The target was Primosomal replication protein N from Alcaligenaceae.

Target sequence: MNRVQLRLLLSEVQPLRYTPAGLSVLDLVLRHQSEVIEAAHPRQLDFELEARAIGEVAEALSRLELGSFIEVEGFLNSTRKDSRRLILHIQRFTVVASNSIIV

Starting antibody Fv, with each chain numbered sequentially: VH: QVQLVESGPALVKPTQTLTLTCSFSGFSLSTAAVTPSWIRQPPGKALEWLALIYWKDNAAYSSSLKTRLTISKDTSKSQVVLTMTNMDPVDTATYYCARAIFDYEDGYYYFDLWGRGTLVTVSS VL: QPVLTQPPSASGTPGQRVTISCSGSSSIIDYRGVSWYQQVPGTAPKLLIYGDDDRASGVPDRFSGSKSATSASLAISGLQSEDEADYYCAAYGFRGTYGEVFGGGTKLTVL

Every structure and binding outcome described here came from computation, not from experiment.

## Variant 1: Glutamines in CDR-H3

VH D106Q and G107Q replaced an aspartate that grazed target T79 and R80 and a glycine with no lasting contact. Predicted affinity was about the same, so the starting design remained the baseline. VH Q106 only brushed target R80, and VH Q107 brushed V25 and R52, probably too lightly to matter.

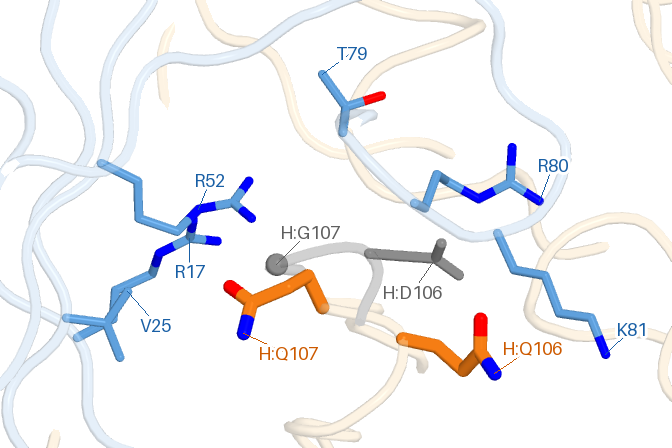
VH D106Q and G107Q near target V25, R52 and R80, with old side chains gray, new ones orange and target residues blue. Throughout, dashed lines are the polar contacts of just the one model drawn; only those that persist from model to model count as bonds in the text.

## Variant 2: CDR-H1 and CDR-L1

VH A32P and A33G changed alanines resting on target P20, while VL Y31F changed a tyrosine skimming D27, E50, T79 and R80. The set was predicted to be harmless but was not kept. VH P32 met target G22, VH G33 made a backbone hydrogen bond with T19, and VL F31 leaned on D27, apparently an even trade.

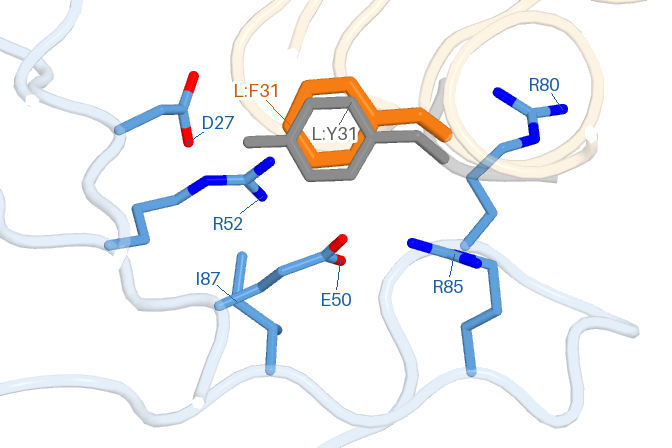
VL Y31F among target D27, E50, R85 and I87.

## Variant 3: VL position 95

VL R95Y replaced an arginine that lay against target V29 and formed salt bridges with E12 and E48. The calculation disfavored it. The tyrosine could not be placed reliably, but losing a positive charge beside these glutamates was a plausible cause.

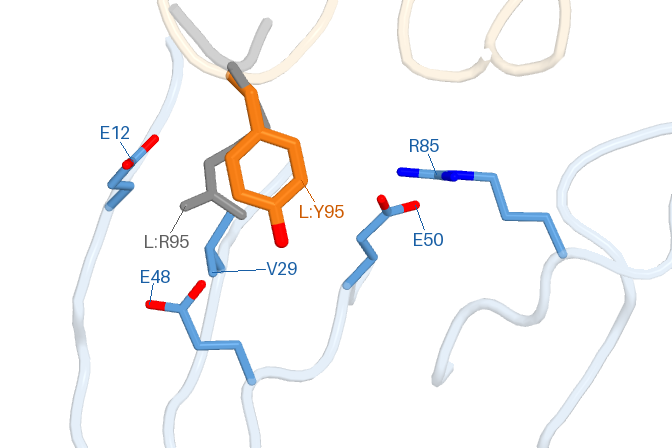
VL R95Y with target E12, V29 and E48.

## Variant 4: VH positions 107 and 109

VH G107Y added a ring where glycine had no stable contact, and VH Y109E replaced a tyrosine lying against target R17. Predicted affinity was higher, and the pair entered the baseline. VH Y107 settled against target V25, D27 and R52, with hydrogen bonds to R17, D27 and R52 and a backbone hydrogen bond to R80. VH E109 formed a salt bridge with target R17. Filling space and pairing charges could both have helped, since neither mutation was tried alone.

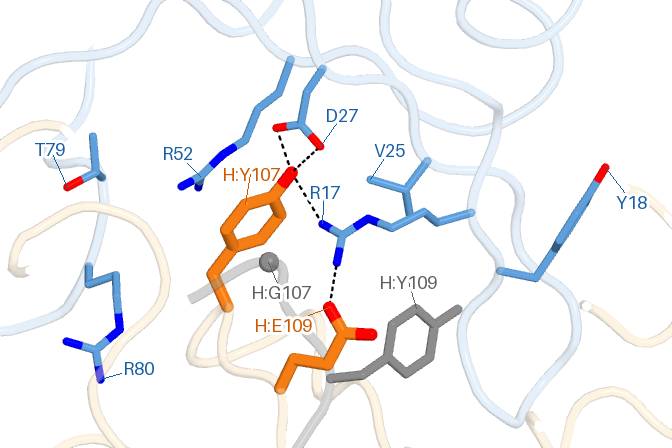
VH G107Y and Y109E with target R17, V25, D27 and R52.

## Variant 5: A hydroxyl in CDR-L3

VL Y98F took the hydroxyl from a ring resting on target Q14 and P15. This was predicted to be tolerated, and the baseline stood. Phenylalanine kept those contacts, suggesting the hydroxyl was dispensable. VH Y107 lost its hydrogen bonds to target D27 and R52 without evident cost.

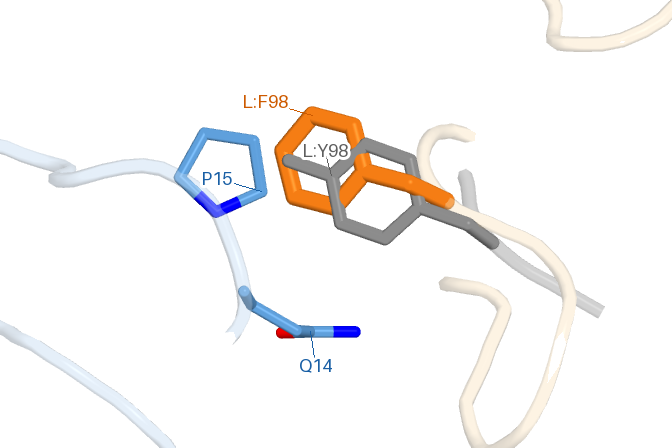
VL Y98F beside target Q14 and P15.

## Variant 6: VL positions 30 and 31

VL D30L and Y31H replaced an aspartate touching target T79, S83 and R85 and a tyrosine hydrogen-bonded to D27. The calculation showed no preference, and neither was kept. VL L30 retained contact with target T79 and R85, while VL H31 hydrogen-bonded to E50, perhaps offsetting the lost polar contacts.

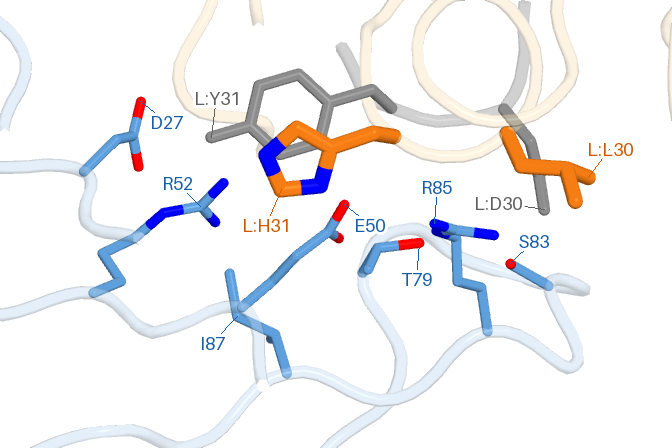
VL D30L and Y31H with target D27, E50, T79 and R85.

## Variant 7: VL positions 26 and 30

VL S26V and D30N altered residues hydrogen-bonded to target R85 and S83, respectively. Predicted affinity hardly moved, leaving the baseline in place. The valine made no lasting contact and the asparagine only grazed target R80 and S83, so those bonds seemed to contribute little.

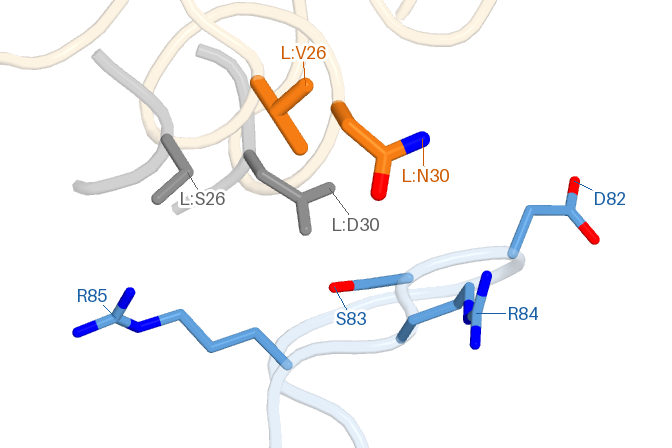
VL S26V and D30N near target S83 and R85.

## Variant 8: Basic residues in the CDR3 loops

VH Y107R replaced the ring against target V25, D27 and R52, and VL R95K replaced the arginine paired with E12 and E48. Together they were predicted to be harmful. VH R107 reached target S78 and T79 but put a positive charge near R52, and VL K95 kept only the E48 salt bridge. Either repulsion or lost contacts could have been responsible.

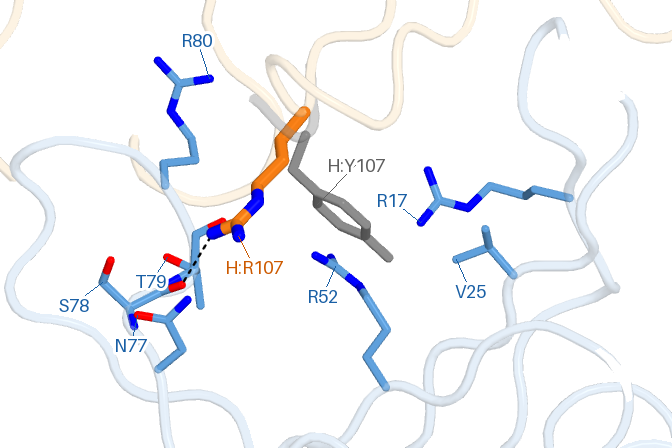
VH Y107R with target V25, R52, S78 and T79.

## Variant 9: Proline in CDR-L3

VL Y98P removed the aromatic ring lying on target Q14 and P15. The mutation was predicted to be harmless, though it was not adopted. Proline made no persistent contact, which suggested that the ring itself added little.

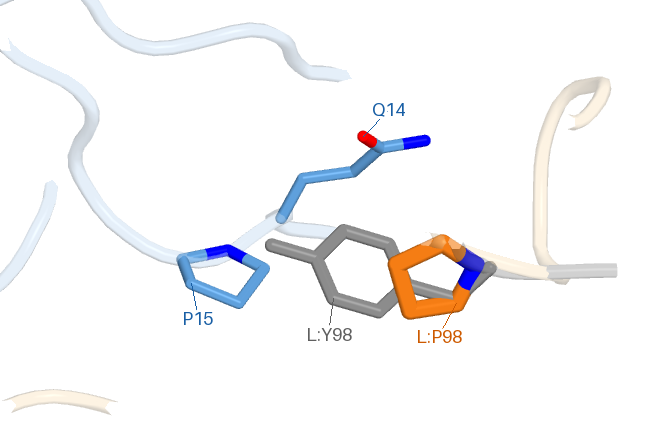
VL Y98P beside target Q14 and P15.

## Variant 10: VL position 31

VL Y31F returned alone, now replacing a tyrosine that touched and hydrogen-bonded to target D27. It was favored by the calculation and joined the baseline. The phenylalanine nestled among target E50, T79, R85 and I87. Losing the hydroxyl may have freed the ring to cover the isoleucine and its neighbors' nonpolar portions. Variant 2 had shown no gain, possibly because it lacked VH Y107 and E109 or carried other mutations.

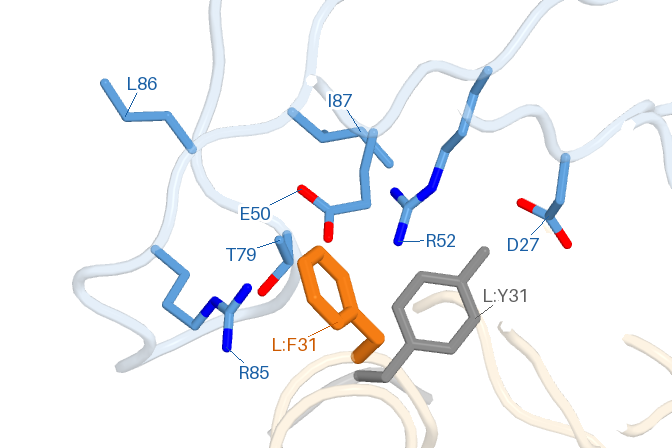
VL Y31F with target D27, E50, T79, R85 and I87.

## Variant 11: CDR-H2 and CDR-L3

VH Y54L changed a ring on target R17 and Y18, and VH K56M a lysine touching Y18 and paired with E59. VL F94T changed a ring spanning target Q14, D27, L28, V29 and E50. Predicted affinity was lower. The leucine kept only target R17, the methionine kept only Y18, and the threonine made just glancing contacts. Lost aromatic surface was a likely cause, though no single mutation could be blamed.

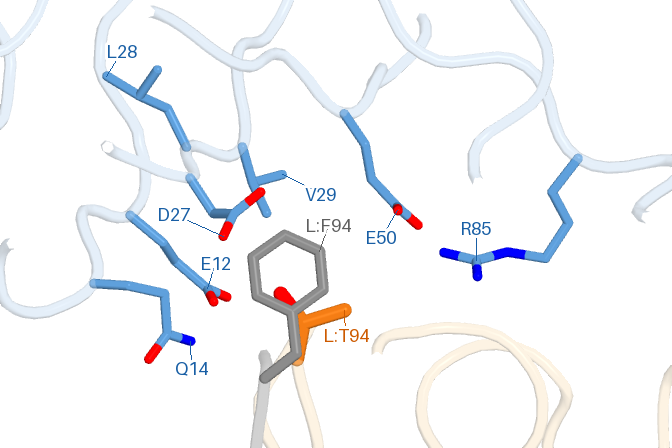
VL F94T with target Q14, D27, L28, V29 and E50.

## Variant 12: VH position 107 with VL mutations

VH Y107F altered the tyrosine hydrogen-bonded to target R17 and D27. VL S26Q and G93S replaced a serine bonded to target R85 and a glycine grazing Q14. The combination was predicted to be damaging. VH F107 lay against target V25, R52, I54 and H89 without hydrogen bonds, VL Q26 still held R85, and VL S93 had no stable contact. The missing hydroxyl or the loss of a flexible glycine might have explained this.

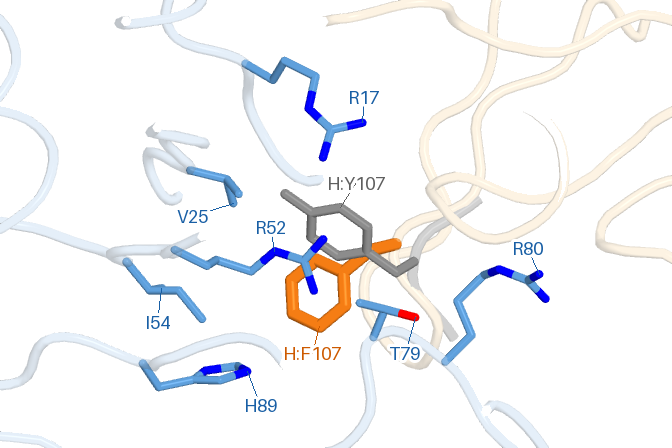
VH Y107F with target V25, R52, I54 and H89.

## Variant 13: Larger side chains in VL

VL S26F and S27W replaced serines that respectively hydrogen-bonded to and brushed target R85, while VL G93N replaced the glycine near Q14. The set was disfavored by the calculation. VL F26 rested on target R85, VL W27 found no steady partner, and VL N93 only skimmed Q14. The added bulk may have shifted nearby loops, as VH Y107 lost its hydrogen bonds to target R17 and D27.

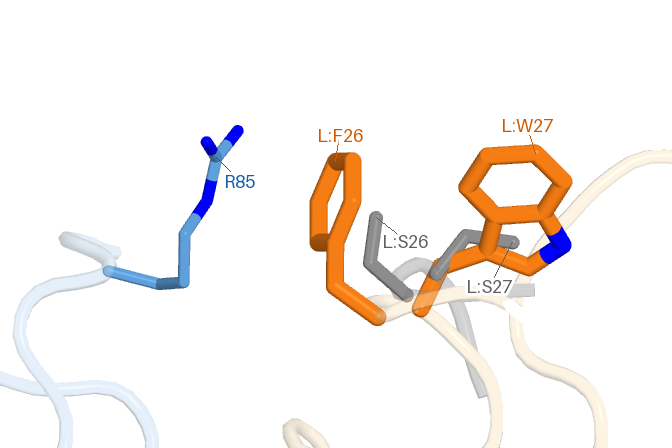
VL S26F and S27W near target R85.

## Variant 14: VH position 56 with VL mutations

VH K56N replaced the lysine contacting target Y18 and E59. VL S27I and Y92T replaced a serine brushing target R85 and a tyrosine against R17. Predicted affinity was similar, and none was retained. VH N56 hydrogen-bonded to target Y18 and VL I27 met E50 and R85, perhaps balancing the lost salt bridge and the fainter R17 contact of VL T92.

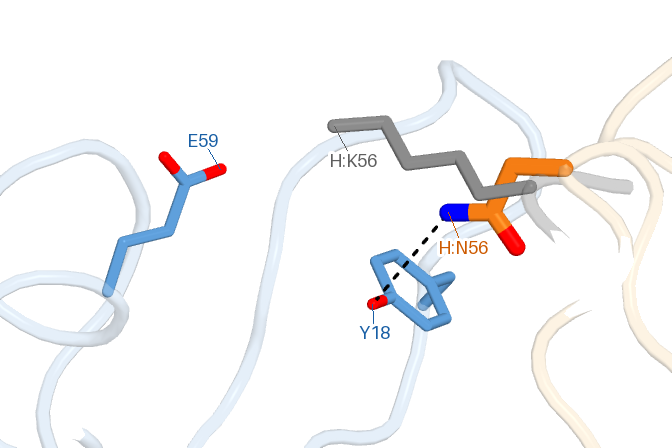
VH K56N with target Y18 and E59.

## Variant 15: Charge changes on both chains

VH A59K changed an alanine with no lasting contact, and VH Y104D a ring on target V25 and I54. VL R32Y replaced an arginine paired with target D27 but close to R17. These were predicted to be advantageous, and all entered the baseline. VL Y32 hydrogen-bonded to target Q14 and D27 and made a backbone hydrogen bond to R80. VH D104 lay against target T19 and P20, while VH K59 merely grazed P15. Relief of repulsion from target R17 was a plausible reason, but no variant isolated it.

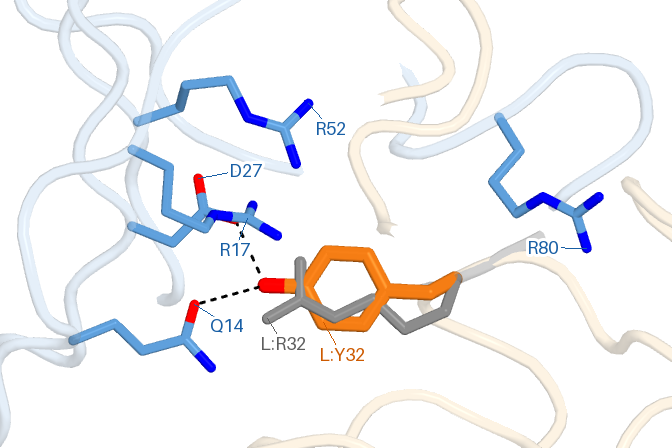
VL R32Y with target Q14, R17, D27 and R80.

## Variant 16: Redistributing aromatic rings

VH Y54L again replaced the ring on target R17 and Y18. VL S26W and G93Y replaced the serine bonded to target R85 and the glycine, which now made a backbone hydrogen bond to Q14. Predicted affinity fell. VL W26 reached target E50 and R85, but VH L54 traded Y18 for P15 and VL Y93 lost the Q14 bond. Either loss could have outweighed the new contacts.

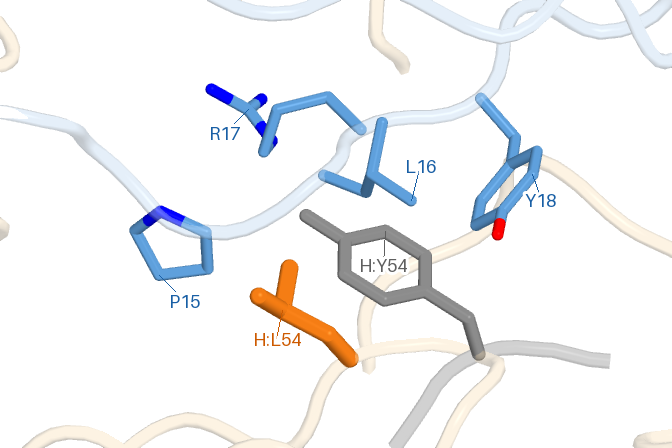
VH Y54L with target P15, R17 and Y18.

## Variant 17: VH positions 32 and 33

VH A32P and A33G returned by themselves, replacing alanines that now only brushed the target around P20. They were predicted to be tolerated, and the baseline was unchanged. As before, the proline met target G22 and the glycine formed a backbone hydrogen bond with T19, apparently an equivalent way to sit on this loop.

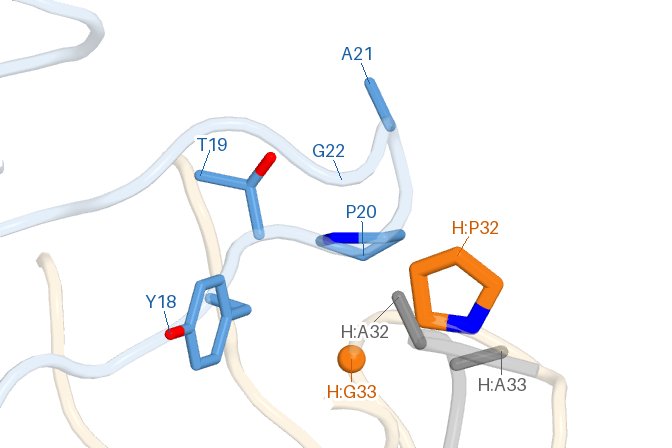
VH A32P and A33G with target T19, P20 and G22.

## Variant 18: VL positions 31 and 33

VL F31V shrank the side chain among target E50, T79, R85 and I87, and VL G33Y enlarged a glycine grazing R80. The pair was predicted to be harmful. The valine kept only target R85, and although the tyrosine lay against R80, VL Y32 lost its bond to Q14. The vacated patch, a disturbed loop or both could have been the cause.

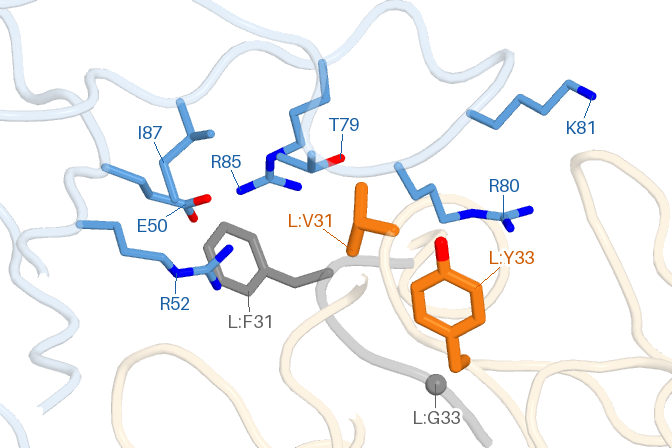
VL F31V and G33Y with target E50, R80, R85 and I87.

## What the predictions favored

Variant 15 was the best design, carrying VH A59K, Y104D, G107Y and Y109E with VL Y31F and R32Y. Its predicted affinity was far higher than that of the starting design, although confidence in its modelled interface was moderate.

Final sequence: VH: QVQLVESGPALVKPTQTLTLTCSFSGFSLSTAAVTPSWIRQPPGKALEWLALIYWKDNKAYSSSLKTRLTISKDTSKSQVVLTMTNMDPVDTATYYCARAIFDDEDYYEYFDLWGRGTLVTVSS VL: QPVLTQPPSASGTPGQRVTISCSGSSSIIDFYGVSWYQQVPGTAPKLLIYGDDDRASGVPDRFSGSKSATSASLAISGLQSEDEADYYCAAYGFRGTYGEVFGGGTKLTVL

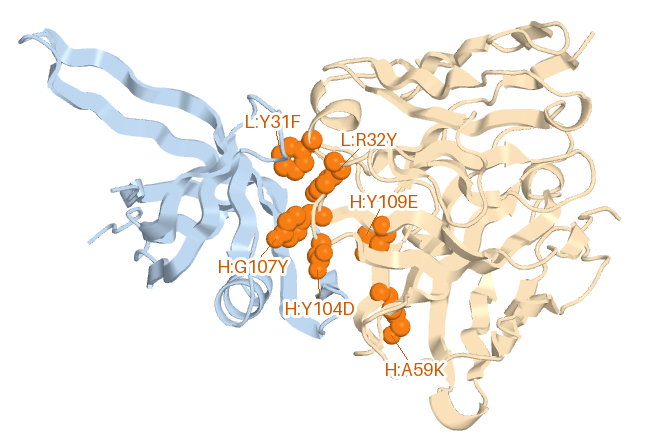
The final complex, with the target pale blue, the binder pale orange and side chains that differ from the start as orange spheres.

The predictions favored aromatic rings spread over the target's strands: VH Y107 on V25, R52 and I54, VL F94 across D27 to V29, VH Y54 on R17 and Y18, and VL F31 beside I87. Only VL F31 was shown to help on its own. Around these rings, the favored designs matched the target's charges, with acidic VH E109 at R17, basic VL R95 near E48, and neutral, hydrogen-bonding VL Y32 at Q14 and D27.

VH positions 32 and 33 and VL positions 30 and 98 tolerated the mutations tried. The calculation argued against replacing VL R95 and, on evidence from combined mutations only, against shrinking the rings at VH 54, VL 31 and VL 94, putting arginine or phenylalanine at VH 107, placing bulky aromatics at VL 26, or adding a side chain at VL G93.